Q: The target is the putative DNA helicase Pif1 from Medicago truncatula: MLDMVPGEEKVYLSYDSPDERNVRGDAMDDVHTPEFLNTIVASGLPNHKLRLKEGVPVMLLRNLDTKNGLCNGTRLIITRMGRYVLEGKVISESNVGDRVFIPRLSLSPSDVRIPFKFQRKQFSLAV

The starting minibinder is: GKRRAISTLEENGKISTLIFDFNKKKPYFYGKPSSKKSLKKMIRRHKLYLEEIKEMDPELFEEIQ

Computed backbone of the complex, before any changes:
């Protein structure tokens, strides 16, 4: 549990919105409010509420630079936590020791069982 | 090890990443943006992130002066 890790916890909320690829001009945006979208959990989608501390291991959920060791599944230790940017140290594969400053991304779930499209702006990380 | 800052843009399900390599002091792309407008957006975001990184790690910015 994160509570067992010493240090100050920071909470990073996602910014969720309907995708422009939905049907335009209907009431779908009134149904798919940010409050509703925040509740959605999907494989490979970072959580709406991301709780972090320095020193916690995380896993990257997207390919960001595959030739230089930033792949989906790459493990990092969080080393610094800003308002818009996180610093991680790579702890897996051939790039151990690399440091990277990562921002939020706009992410769409790939789960076909979700019948509408939305974007979640969040760090592409799982604890 | 390498030290990098990232700015990203998702377009039509594809992620474009602008990377600034602090060791080489040069930017590069992983996946190019689709337009000049998108590139301009990525560069603006990157400058904002670099300002915060300077607050987080001022020594890093002294190295690239």
């Amino acid at each position: 549990m994160l509570d067992m890790v010493p240090g100050e916890e920071k909470v990073y909320l996602s910014y969720d919105s309907p995708d422009e690829r939905n049907v335009r001009g209907d009431a779908m945006d009134d149904v798919h409010t940010p409050e509703f979208l925040n509740t959605i959990v999907a494989s490979g989608l970072p959580n709406h509420k991301l709780r972090l501390k320095e020193g916690v291991p995380v896993m990257l959920l997207r390919n960001l630079d595959t030739k230089n060791g930033l792949c989906n599944g790459t493990r990092l230790i969080i080393t610094r936590m800003g308002r818009y940017v996180l610093e991680g140290k790579v702890i897996s594969e051939s790039n151990v020791g690399d440091r990277v400053f990562i921002p939020r991304l706009s992410l769409s779930p790939s789960d076909v069982r979700i019948p509408f499209k939305f974007q979640r702006k969040q760090f592409s990380l799982a604890v | 090890g390498k030290r990098r800052a990232i700015s990203t843009l998702e377009e039509n399900g594809k992620i474009s990443t602008l990377i600034f390599d602090f060791n080489k002091k040069k930017p590069y792309f992983y996946g190019k943006p689709s337009s000049k407008k998108s590139l301009k957006k990525m560069i603006r975001r990157h400058k904002l992130y670099l300002e915060e990184i300077k607050e987080m790690d001022p020594e890093l910015f002294e190295e690239i002066q």

A: The structures are computed rather than measured, so every effect on binding is a prediction.

Q: What does I6V/E10G/I53L do to the binder?

A: Predicted affinity falls sharply. In the first strand, the shorter V6 loses target V100, while G10 gives up only marginal contacts. In the first helix, L53 keeps target F101 but loses V85. The pose shifts, possibly because this hydrophobic fit loosens.

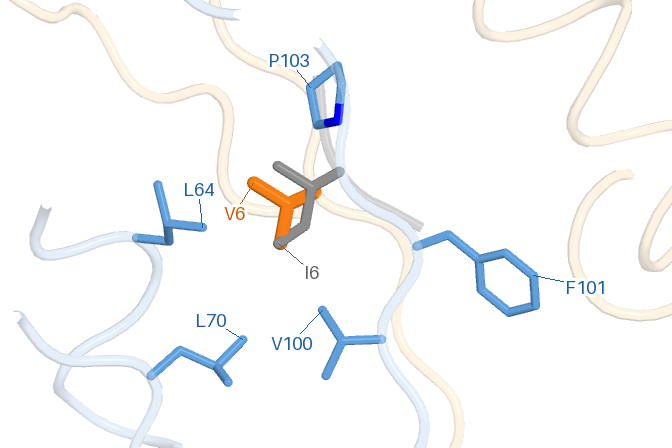
I6V near target L64, V100 and P103, with the old side chain gray, the new one orange and target residues blue. Here and below, any dashes link polar atoms that lie close in one sampled model; a bond that most other predictions lack is treated as absent in the text.

Q: What about K2Y/I15L/F22H/Y30M?

A: It is much less likely to bind, by the model. Near the binder's N-terminus, Y2 lacks lysine's hydrogen bond to target N68. L15, in the second strand, loses target R62; H22, in a loop, leaves F101; and M30, in the third strand, covers less of the N63–T66 stretch.

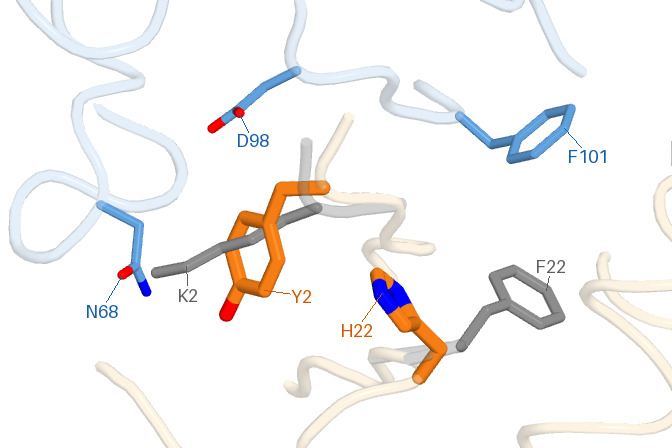
K2Y and F22H beside target N68, D98 and F101.

Q: And G1D/R4Q/E52Y/I53V?

A: Predicted affinity drops steeply, and no reliable pose emerges. In the incumbent, still the starting design, first-strand R4 forms salt bridges with target D65 and D98, while helical E52 hydrogen-bonds to the target backbone at R83–V85. Neutral glutamine cannot form those bridges, a plausible cost.

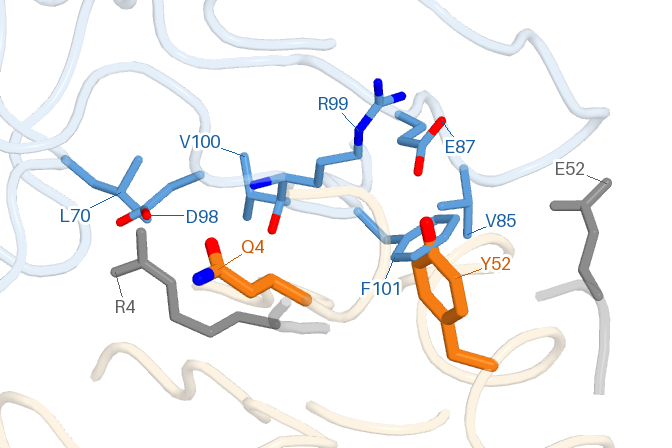
R4Q/E52Y overlaid on the incumbent's pose, near target V85, D98 and F101.

Q: How does R4H/A5G/E52I fare?

A: By the model, it is far less likely to bind, and its placement is uncertain. Histidine is shorter than arginine and mostly uncharged, isoleucine's side chain cannot hydrogen-bond, and glycine may destabilize the binder's first strand.

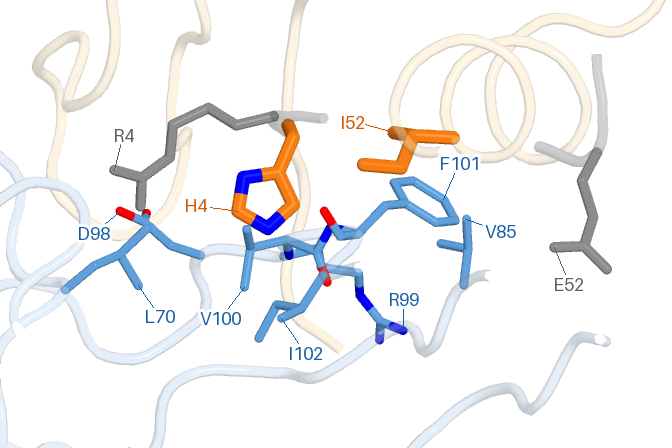
R4H/E52I on the incumbent's pose, with target V85, D98 and F101.

Q: What happens with I6M/Y30N/Y49F/E52F?

A: Predicted affinity falls. The binder shifts, moving position 6 from target L64, V100 and P103 to L70 and D98. Both new helix phenylalanines settle on target F101, abandoning Y84 and V85, and the small N30 only grazes the target.

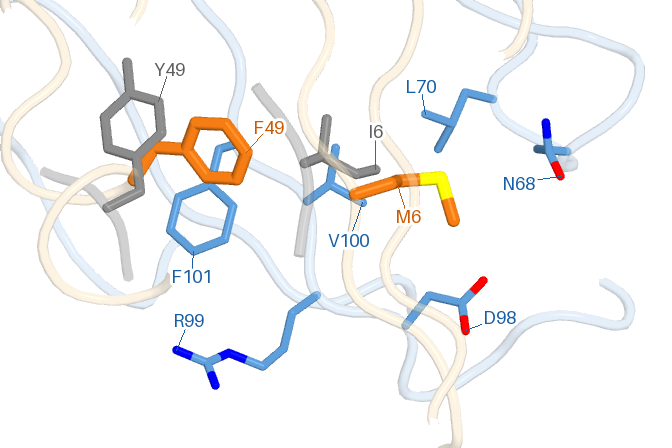
I6M and Y49F near target L70, D98 and F101, with the old binder overlaid on the new pose.

Q: And K2R/Y30E/Y49I?

A: Predicted affinity rises, making this the incumbent. R2 keeps lysine's hydrogen bonds and adds packing against target N68. E30 hydrogen-bonds to the side chain and backbone of target T66, which may offset the like charge of nearby D65. I49 retains only target P103, and binder E10 gains hydrogen bonds to target S108. No mutation can be credited alone.

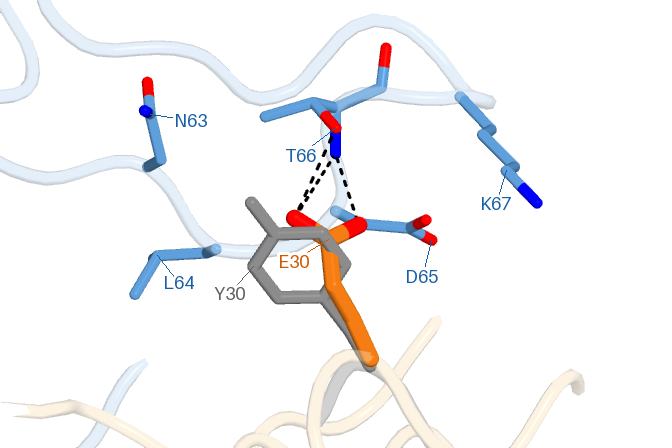
Y30E beside target D65 and T66.

Q: Building on that, what does R4M/A5K/E30Q/E52K do?

A: The model makes binding much less likely and finds no dependable pose. M4 removes the positive charge between target D65 and D98, and K52 puts one near target R83. Either could contribute.

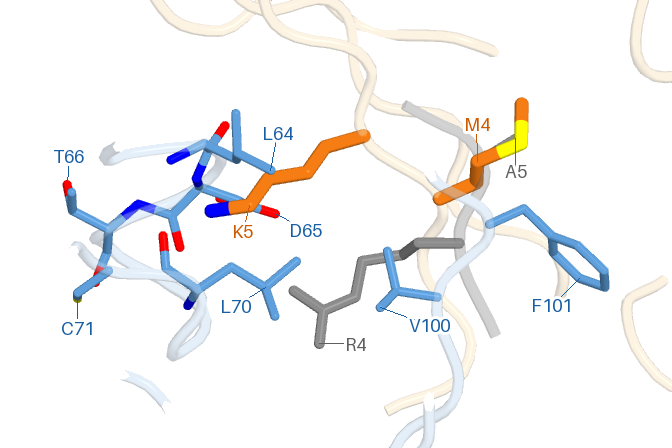
R4M/A5K placed on the incumbent's pose, near target D65, L70 and F101.

Q: What about G1D/R3Q/S7G/E52R?

A: There is a large fall in predicted affinity. Binder R52 still packs against target Y84 and V85, but glutamate's hydrogen bonds to the backbone are gone. Terminal D1 brings negative charge near target D98, and G7 loses a faint contact. First-strand Q3 gains a hydrogen bond to target R99, apparently too little to compensate.

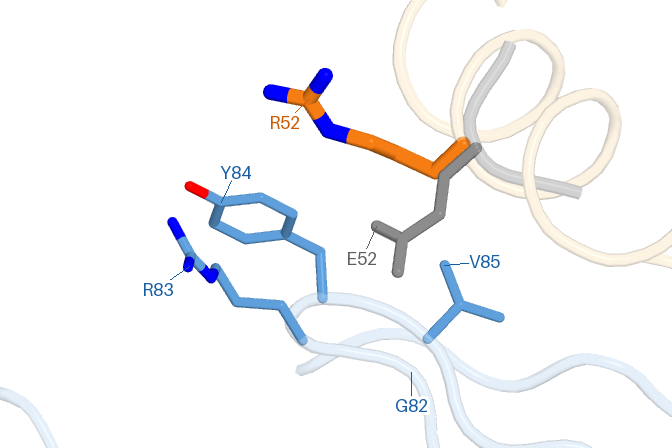
R52 from E52R beside target R83, Y84 and V85.

Q: How does R2K/T17L/Y28N compare?

A: It is less likely to bind than the incumbent, by the model. K2 loses the hydrogen bond to target N68, and second-strand L17 loses threonine's bond to the target's L64 backbone. In the third strand, N28 seems too short to replace tyrosine's bonds to target D65 and N68.

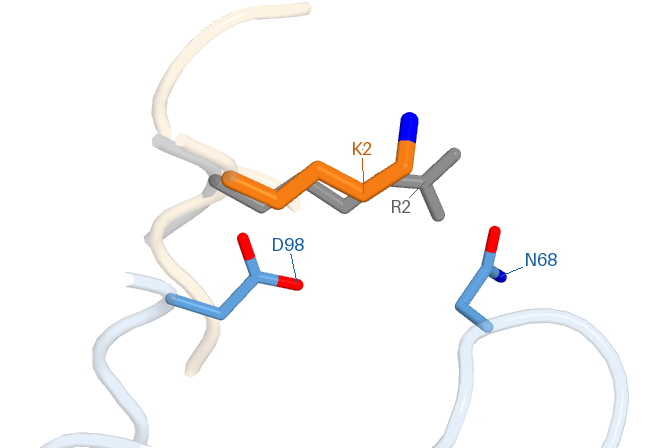
R2K next to target N68 and D98.

Q: And R2Y/Y28K/E55Q/M56W?

A: Predicted affinity falls a long way. The large W56, in the first helix, additionally touches target M81 and L86 but loses the backbone hydrogen bond to R80. Y2 and K28 both let go of target N68, and K28 of D65 too. Position 55 makes no lasting contact either way.

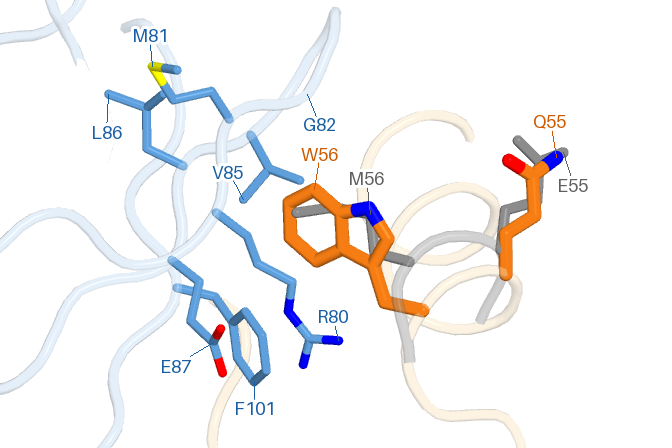
M56W and E55Q, shown with target R80, M81, L86 and F101.

Q: What does Y28F/I53A/M56F give?

A: Binding becomes far less likely in the model. F56 preserves methionine's contacts, and A53 still touches target F101. F28, lacking the hydroxyl, loses target D65 and N68. That suggests the hydroxyl matters, though the helix mutations may share the cost.

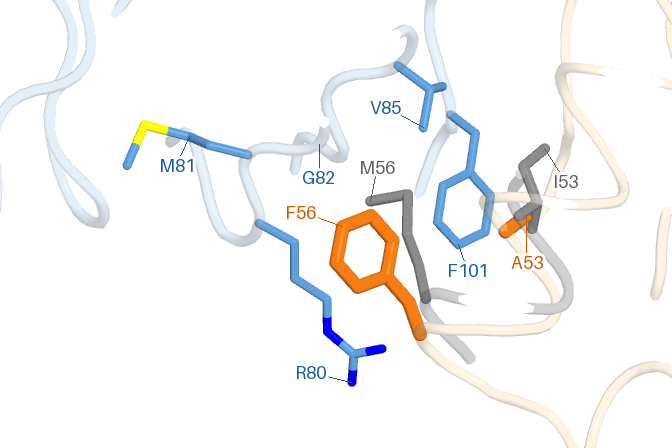
M56F and I53A near target R80, V85 and F101.

Q: What about R4K/E52A/D57F?

A: Predicted affinity declines sharply. Binder K4 keeps the salt bridge to target D65 but loses D98 and N68, perhaps because lysine lacks arginine's broad, forked tip. A52 cannot hydrogen-bond through its side chain, and F57, in the loop after the helix, trades a salt bridge with target R80 for packing on F101.

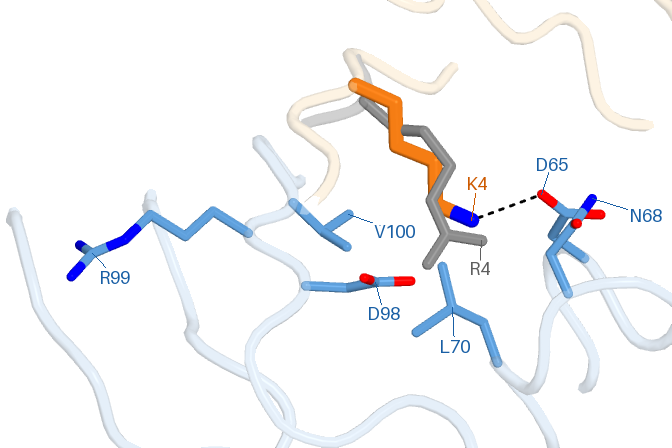
R4K among target D65, N68 and D98.

Q: And R4K/I6L/E10G?

A: This is much less likely to bind, by the model. K4 and L6 only brush the target, losing the backbone hydrogen bonds that pair the first strand with target R99 and F101. G10 forfeits the bonds to target S108.

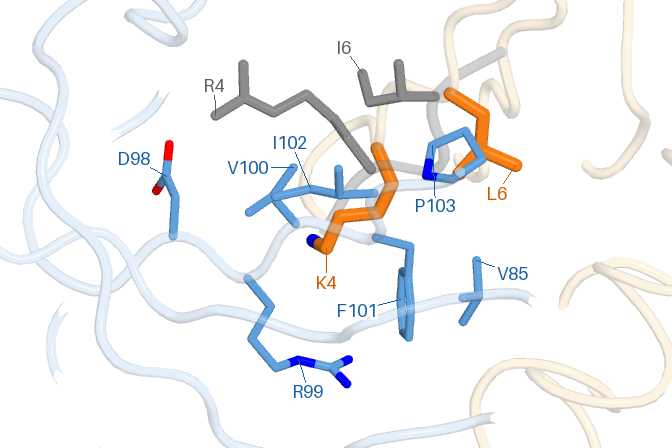
R4K and I6L alongside target R99, F101 and P103.

Q: How does R4F/A5G/I49V do?

A: Predicted affinity plunges, with no trustworthy pose. Phenylalanine offers no charge to target D65 and D98, glycine may loosen the strand, and V49 trims the side chain resting on target P103. These explanations remain inferences.

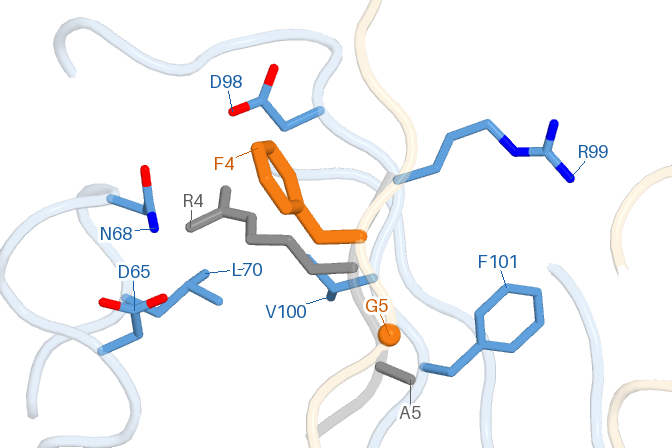
R4F/A5G superimposed on the incumbent's pose, near target D65, D98 and F101.

Q: What follows from R2I/A5L/I19V/E30Y?

A: A steep fall in predicted affinity. Binder I2 keeps its backbone bonds but loses target N68. Y30 exchanges hydrogen bonds to target T66 for ones to D65 and K67. L5 gains packing on target F101 and second-strand V19 still meets D65, so the polar losses may matter most.

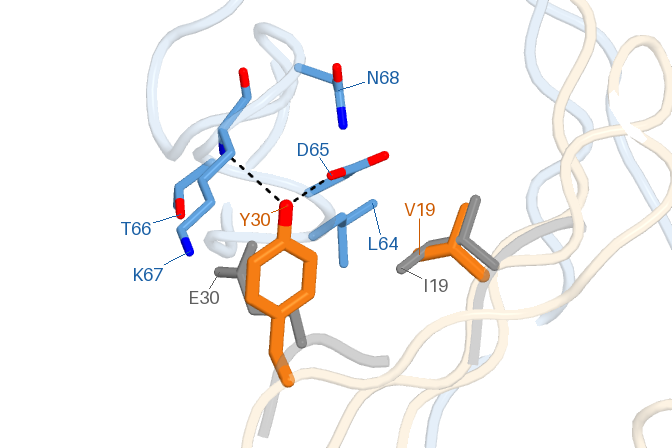
E30Y and I19V beside target D65, T66 and K67.

Q: And R4L/A5M/M56Q?

A: The model finds it less likely to bind. The first strand slips: binder R3 takes over the salt bridge to target D65, and M5 pairs with F101. That substitution may cushion the loss of R4. Polar Q56 gives up methionine's packing on target V85 and F101.

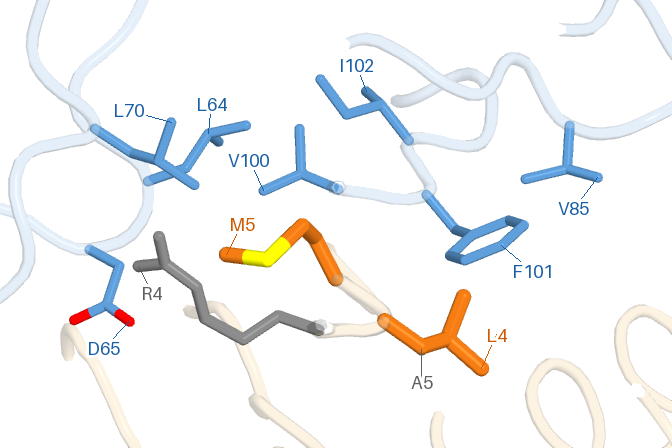
R4L and A5M near target L64, D65, L70 and F101.

Q: What about L9I/G31N/K41R/I53V?

A: Predicted affinity rises, and this becomes the incumbent. Binder positions 9, 31 and 41 have no stable target contact before or after, and V53 packs on target F101 as isoleucine does. Binder E52 regains a hydrogen bond to the target's V85 backbone, while E10 and T17 lose theirs to the target. The contacts do not explain the gain.

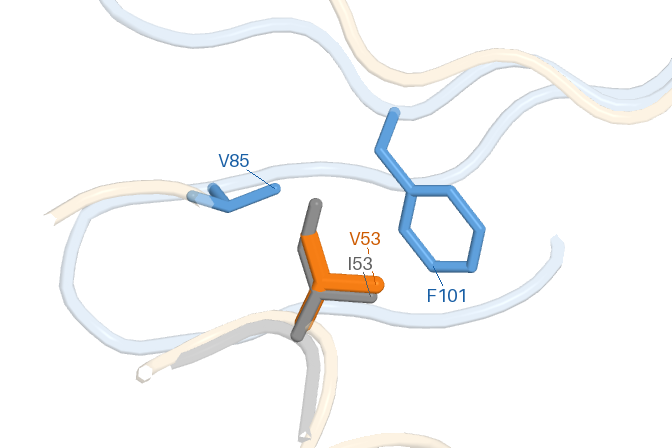
I53V beside target V85 and F101.

Q: Which design is best overall?

A: This incumbent, which carries K2R/Y30E/Y49I and L9I/G31N/K41R/I53V. By the model, it is far more likely to bind than the start, with a confidently predicted interface.

Its sequence is: GRRRAISTIEENGKISTLIFDFNKKKPYFENKPSSKKSLKRMIRRHKLILEEVKEMDPELFEEIQ

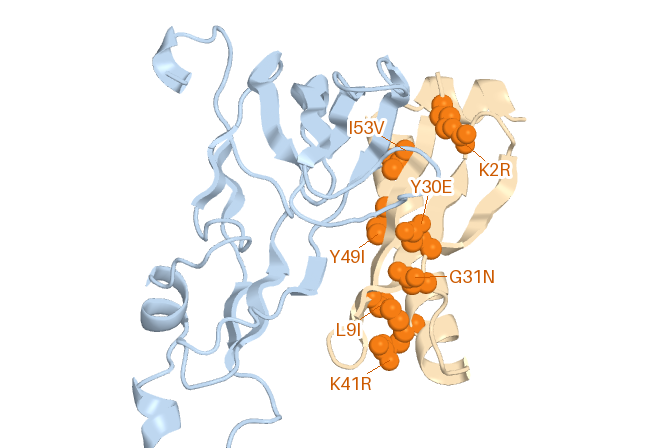
The final complex, with the target pale blue, the binder pale orange and side chains that differ from the start as orange spheres.

Q: What does this target want from a binder?

A: The predictions favor a strand paired with target R99 and F101, carrying arginine at binder position 4 to bridge target D65 and D98, and isoleucine at 6 against L64, V100 and P103. Around target D65–N68 they favor hydrogen-bonding side chains, namely binder R2, Y28 and E30.

Along the helix and just beyond, they favor binder E52 for the target's R83–V85 backbone, D57 for target R80, and hydrophobic I49, V53, M56 and L60 over the target's V85, F101 and P103 patch.

They disfavor replacing binder R4, even with lysine, or I6, Y28 or E52, and putting glycine in the first strand. Every step doing so lowers predicted affinity, though the mutations always come in groups, so their individual costs are uncertain.